Client: The target is 3-oxoacyl-(acyl-carrier-protein) reductase from Roseobacter sp. MED193. Its site pairs a strand whose backbone needs hydrogen-bond partners with largely greasy helices. How can a 67-residue minibinder satisfy both?

The target sequence is MMLSKAAIPEMRKVGGGRIINIGSTGSLGAEPGFGAYTAMKHGLVGLSKTLAAEFGADGILCNTVCPGYIATDMHNAANARLAEENHVSLEEIKAQRYANVALREAGLPVDVANAVAYLAGPQSNYVTGINLPVTGGVPAGI

The starting binder is MSAEEEAVEFFARVIAHLAPRLDRGEPATIAVNRPFPDPRRLEAFSPDGEPFGRASRSRREFLEALR

Here is the predicted structure of the unmutated complex.
């Protein structure tokens, strides 16, 4: 990911800006364990903290949003496929996949958008260098 | 609709546009060029870090570029 090399100079010219990194989703479910997913999330959070510290004096805020399961077309298709392949109801697949999600459901793209809008908007002027999980309450790590 | 509601709707379309890449494990970056009092002057970058072709244009023009 080549962060906005052109964007930082432009933000400096206008006295500030917002950089929001968005992590990959957990939508595929059959990922090669949590290691790669977790490492990617940690890398993005580290980058946000570094940029926040380096460019904060320029009025540039940098944060990370880490989505969990999000009900995209791909995620929904995967649920339907698993239900068909395992000869169980869709609700049974969802119960299994979301068992570790406190809200017991996938989020929606608009749930991620709300977080992004908050970090991009005027009510977060003192928020920089954070990770904001949008996961429905997944207790592990990031 | 309010400016806040318009901004959320705009970012929902950005998230929907980015979703296939995010689902494939490719993170993305969104950059806006100033503190957010006017969502109509927003700028976003592709998952590859390239600016969208309508940077610094109105929100409407930017949304068209996402189609």
């Amino acid at each position: 990911m080549m962060l906005s090399k052109a964007a930082i100079p432009e933000m400096r010219k206008v006295g500030g800006g917002r950089i929001i990194n968005i992590g990959s989703t957990g939508s595929l479910g059959a990922e090669p364990g949590f290691g790669a997913y977790t490492a990617m999330k940690h890398g993005l959070v580290g980058l946000s903290k570094t940029l926040a510290a380096e460019f904060g004096a320029d009025g540039i805020l940098c944060n990370t949003v880490c989505p969990g399961y999000i009900a995209t077309d791909m995620h929904n298709a995967a649920n339907a496929r698993l239900a068909e392949e395992n000869h169980v109801s869709l609700e049974e697949i969802k119960a299994q996949r979301y068992a570790n999600v406190a809200l017991r459901e996938a989020g929606l793209p608009v749930d991620v958008a709300n977080a992004v809008a908050y970090l991009a908007g005027p009510q977060s002027n003192y928020v920089t260098g954070i990770n904001l999980p949008v996961t429905g309450g997944v207790p592990a790590g990031i | 609709m309010s400016a806040e509601e318009e901004a959320v709707e705009f970012f929902a379309r950005v998230i929907a546009h980015l979703a296939p890449r995010l689902d494939r494990g490719e993170p993305a970056t969104i950059a806006v060029n100033r503190p957010f009092p006017d969502p109509r002057r927003l700028e976003a970058f592709s998952p590859d870090g390239e600016p969208f072709g309508r940077a610094s244009r109105s929100r409407r023009e930017f949304l068209e570029a996402l189609r």

Consultant: All structures and outcomes here are computed, not measured. Initially, binder A28, I30 and V32 pair backbones with target I22, I20 and R18. On the binder's first helix, F11 and I15 cover the target helix around A113, while L22 and D23 hydrogen-bond to the target loop at T25.

Client: In the first round, does G25→N/N33→M bind less well than the starting design?

Consultant: Yes, it is predicted to. Binder loop residue 25 trades a graze of target S24 for contact with target Y37 and K41, and strand residue M33 settles against target E10 and M11. But binder L22 loses its packing and its hydrogen bond to target T25, which may outweigh those gains. The start remains the current lead.

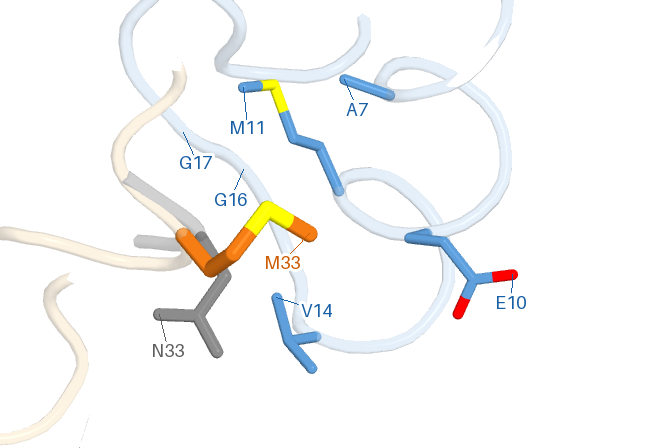
N33→M near target E10, M11 and V14, with the old side chain gray, the new one orange and target residues blue. In every panel, a dashed line is a polar contact in that particular model; the text counts only contacts that most of the models share.

Client: What does F11→L/A12→S/E26→D/R34→Y do to complex formation?

Consultant: It is predicted to be strongly disfavoured, with no reliable placement of the binder. Positions 12, 26 and 34 offer little contact beforehand, whereas binder F11 spans target A113, V116, A117 and A120. Leucine may cover that flat patch poorly, though no edit is isolated.

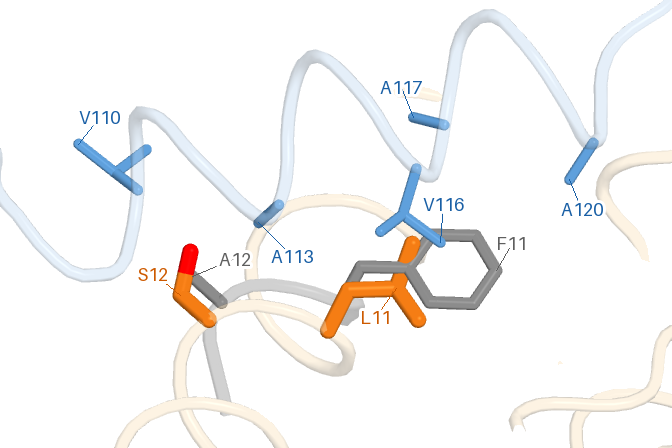
F11→L/A12→S beside target V110, A113, V116, A117 and A120.

Client: Up, down or flat for A12→F/A19→D/L22→V/F36→Y?

Consultant: Far down in the prediction, again without a trustworthy pose. In the current lead, binder A19 rests on target T72, L22 on target I22 and S24, and loop residue F36 on target A120 to P122. Burying a charge at 19 or shortening 22 could each be costly.

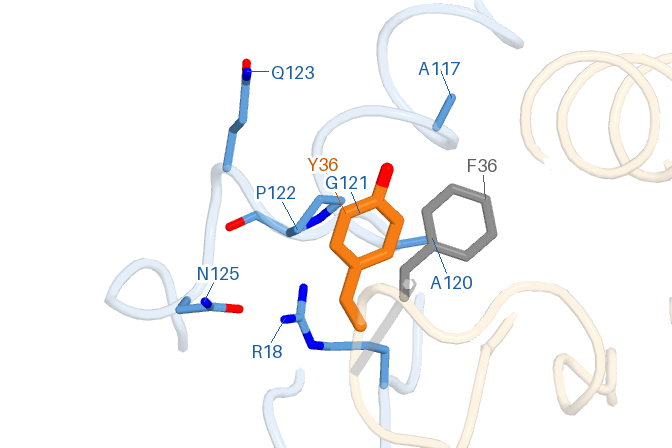
F36→Y, laid onto the earlier pose, near target A120, G121 and P122.

Client: Would D23→Y/P35→Y hurt the binder's grip?

Consultant: Yes, it is expected to weaken binding. Binder D23 hydrogen-bonds to target T25, S27 and T72. Tyrosine lies against target S27, L28 and M74 but makes none of those bonds, probably a poor trade beside so many hydroxyls. Binder Y35 only brushes target V14.

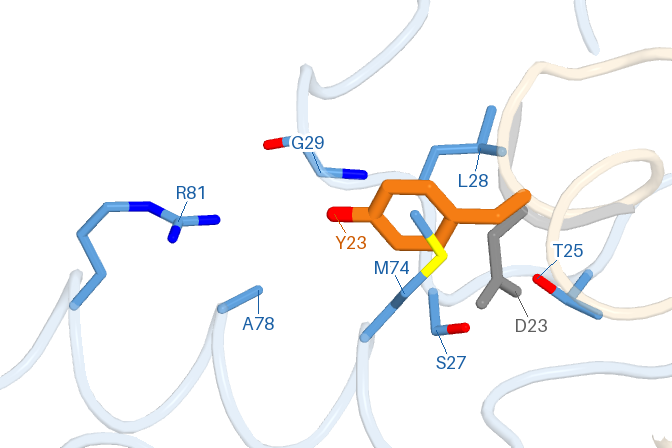
D23→Y among target T25, S27, L28 and M74.

Client: Does A12→L/A16→L/R34→G/P35→R bind less well than the current lead?

Consultant: No, it is predicted to bind better, and becomes the current lead. The helix alanines contribute little, but L12 reaches target P109 and V110, and L16 also meets P109, extending the greasy contact. In the binder's loop, G34 gains a backbone hydrogen bond to target G16, and R35 one to target R18. Either region could be responsible.

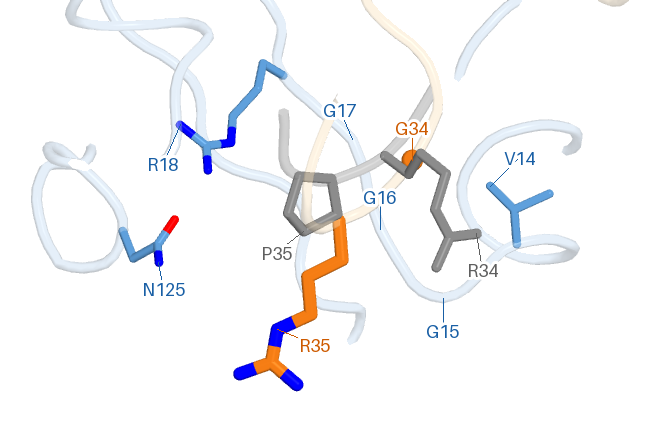
R34→G/P35→R beside target V14, G16 and R18.

Client: What is the forecast for complex formation with N33→T/R35→P?

Consultant: It is predicted to be strongly favoured, so this is now the current lead. Binder N33 only skims the target, whereas T33 nestles against target E10 and M11. Restoring P35 gives up the bond to target R18, yet binder R40 now meets target V14, and R41 meets target E10. Threonine suits strands and proline stiffens loops, so together they may position those arginines.

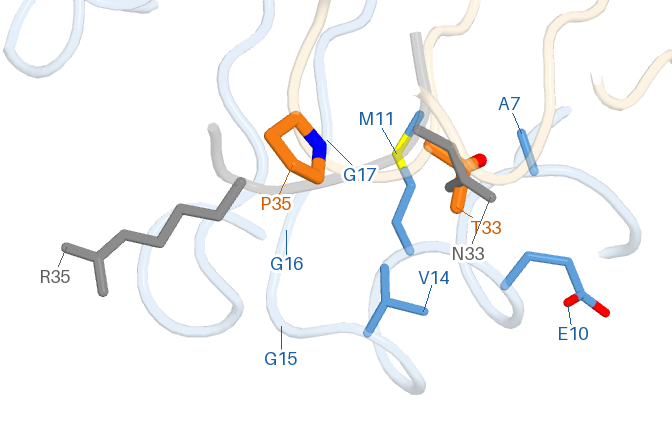
N33→T/R35→P near target E10, M11 and V14.

Client: Which way does binding go with L12→A/T33→S/E43→W/F45→L?

Consultant: Sharply down, by prediction. Binder A12 no longer reaches target P109, S33 lets go of target E10, and L45 keeps target L3 but loses A6 and A7. Binder residue 43 shifts from target A7 to E10, and both arginine contacts disappear. Shrinking several side chains probably leaves too much uncovered.

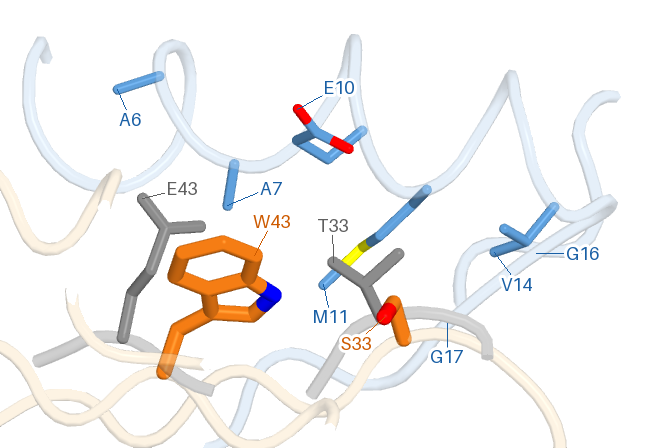
T33→S/E43→W facing target A7, E10 and M11.

Client: Would P35→R/R41→K loosen the grip?

Consultant: Yes, binding is predicted to weaken. Unlike proline, binder R35 engages the target, hydrogen-bonding to the backbone of G15. However, K41 on the binder's second strand loses arginine's contact with target E10. Keeping the positive charge seems insufficient, though losing proline may also matter.

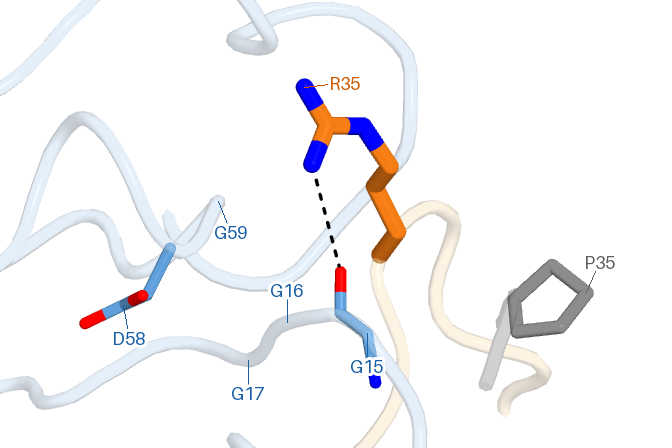
P35→R near target G15 and G16, with the old binder laid onto the new pose.

Client: Is V32→L/E43→F a weaker binder than the current lead?

Consultant: Yes, in the prediction. Binder L32 keeps its backbone bond to target R18 and adds packing there and at target A120. Binder residue 43 expands from target A7 to A6 and E10 as well. These gains don't explain the decline, though leucine generally suits strands less than valine does.

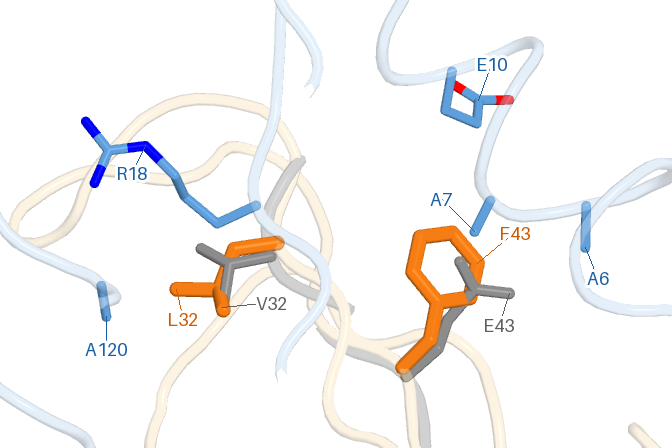
V32→L/E43→F with target A6, A7, E10, R18 and A120.

Client: How does complex formation respond to A7→E/I15→V/L16→Y/V32→T?

Consultant: It is predicted to be heavily disfavoured. The edited binder residues keep their partners: 7 grazes target A117, 15 and 16 meet target P109, and 32 pairs with target R18. Binder R40 and R41 lose their contacts, so the cost may be indirect.

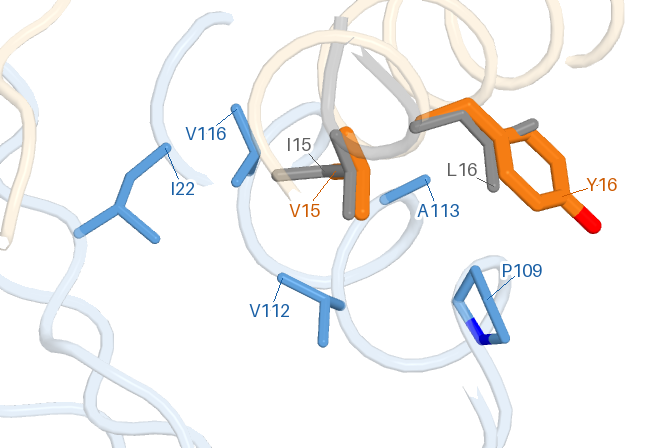
I15→V/L16→Y against target P109, V112 and A113.

Client: Does binding rise, fall or hold with P20→L/T33→V/F36→L/R41→E?

Consultant: It is predicted to fall steeply. Binder positions 20 and 36 stay marginal, and V33 keeps threonine's partners. Binder E41 loses target E10, plausibly through repulsion between like charges. Binder R40 also leaves target V14, and P27 leaves target M40.

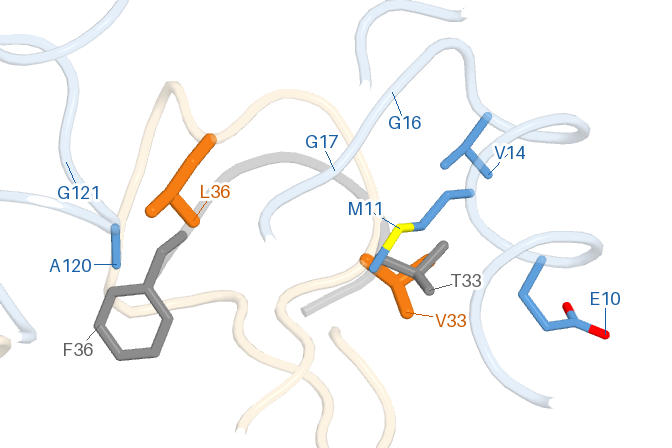
T33→V/F36→L near target E10, M11, A120 and G121.

Client: Would the grip suffer with L16→A/L22→F/I30→S/A31→L?

Consultant: Yes, severely: the prediction finds no dependable pose. Alanine is probably too short to replace binder L16 on target P109, phenylalanine may crowd the niche by target I22 and S24, and serine could destabilise the binder strand that pairs with target I20. The effect of enlarging 31, a light contact, can't be separated from these.

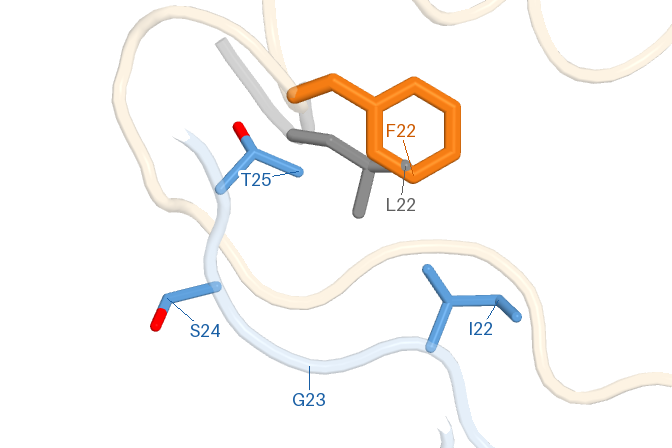
L22→F beside target I22, G23, S24 and T25.

Client: Does G34→R/F36→H/R40→A/R41→P bind less well?

Consultant: Yes, it is predicted to bind far less well. Binder R34 keeps the backbone bond to target G16, so that bond doesn't require glycine, and 36 stays peripheral. But binder A40 and P41 abandon target V14 and E10, the likeliest cost, and proline may also distort the strand.

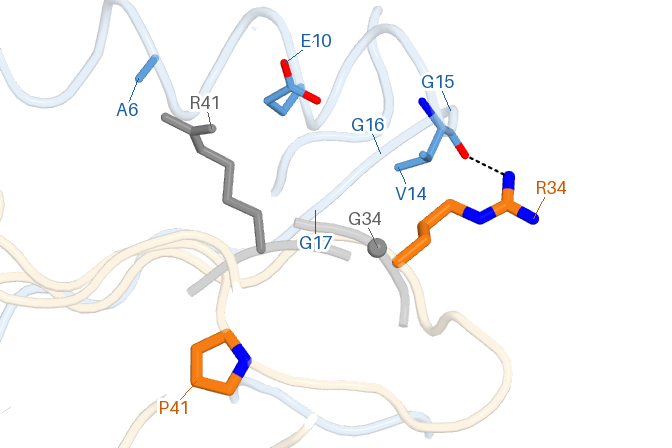
G34→R/R41→P near target E10, V14 and G16.

Client: What should I expect of complex formation with E26→L/A31→I/T33→V/E43→F?

Consultant: It is predicted to be much less favourable. Binder 26 still just skims target S24, while I31 presses into target A7, M11 and I19, which alanine hardly reaches. Binder V33 loses target E10, F43 loses target A7, and both arginines disengage. Bulk at 31 may push its neighbours away.

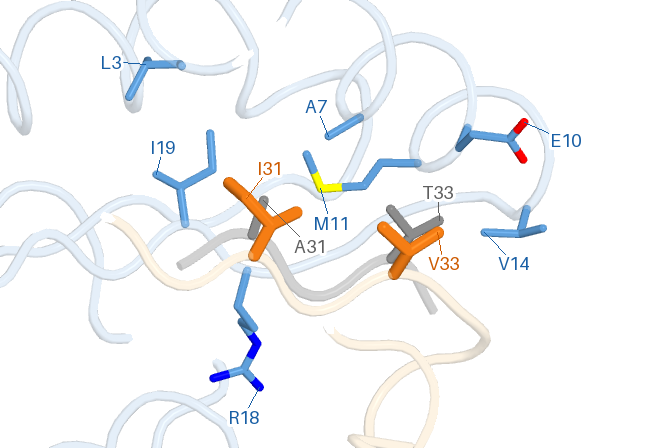
A31→I/T33→V against target A7, E10, M11 and I19.

Client: Up, down or flat for E4→D/D48→M?

Consultant: Well down, as modelled. Before and after, binder helix residue 4 only grazes target Q123, and loop residue 48 target M2. Binder R40 and R41 lose their contacts, but nothing at the edited positions explains why.

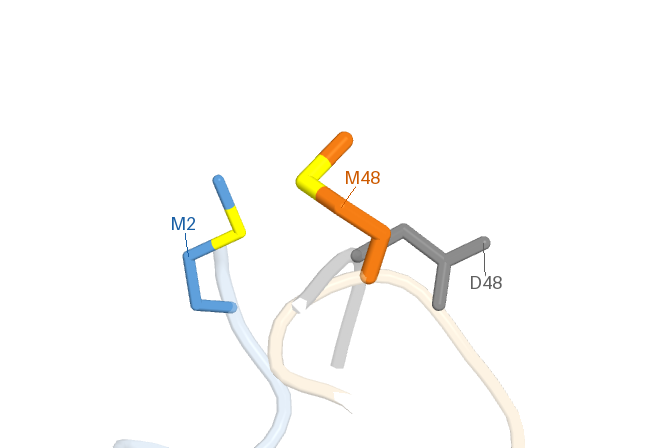
D48→M beside target M2.

Client: Would E4→V/P27→R/R40→K/E43→Q hurt the grip?

Consultant: Yes, weaker binding is predicted. Binder R27 keeps target L44 but exchanges M40 for G23, bringing a charge to a greasy spot. Binder Q43 loses target A7, and V4 drifts from target Q123. Binder K40 still meets target V14, so the cause may lie in the other edits.

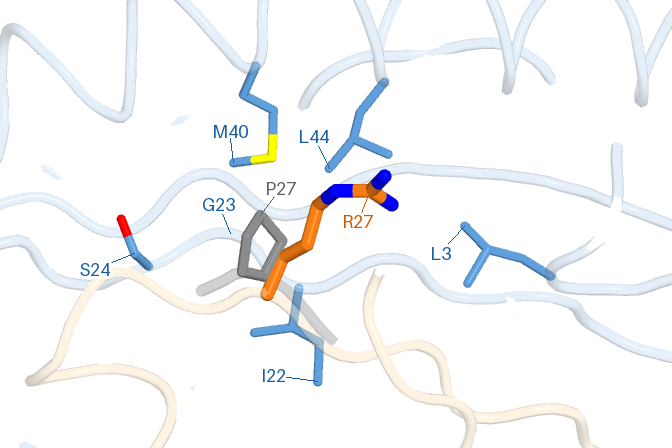
P27→R near target G23, M40 and L44.

Client: Which design comes out best overall?

Consultant: The lead from round six, which carries A12→L/A16→L/N33→T/R34→G. It is predicted to bind far better than the start, with a confidently modelled interface.

Its sequence is MSAEEEAVEFFLRVILHLAPRLDRGEPATIAVTGPFPDPRRLEAFSPDGEPFGRASRSRREFLEALR

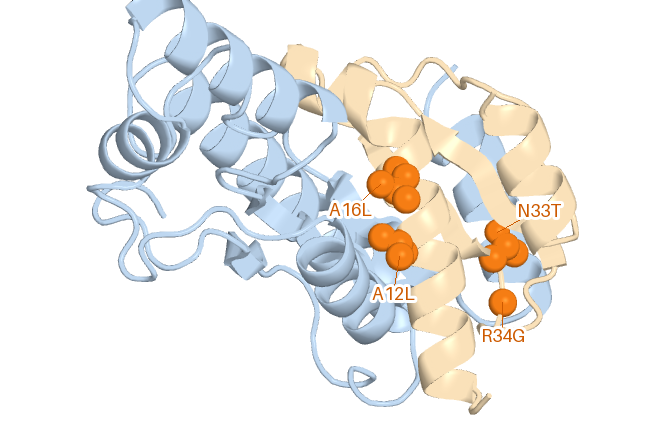
The final complex, with the target pale blue, the binder pale orange and side chains that differ from the start as orange spheres.

Client: So what does this target want from a binder?

Consultant: Edits come in groups, so preferences at single positions are inferences. The predictions favour backbone pairing from binder 28, 30, 32 and 34 to target I22, I20, R18 and G16, with a small residue at 31 and threonine at 33. Along the binder helix, they favour aromatic F11 and aliphatic L12, I15 and L16 over target P109 to A120, then small A19, snug L22 and hydrogen-bonding D23 by target T25 and T72. Binder P27 covers target M40 and L44, and P35 may steady its loop. Against the target's first helix, they favour long, positive R40 and R41 at V14 and E10, with binder E43 and F45 over target A7.

They disfavour shrinking the hydrophobic anchors, trading binder D23's hydrogen bonds for bulk, putting an acid opposite target E10, and adding contacts that displace existing ones.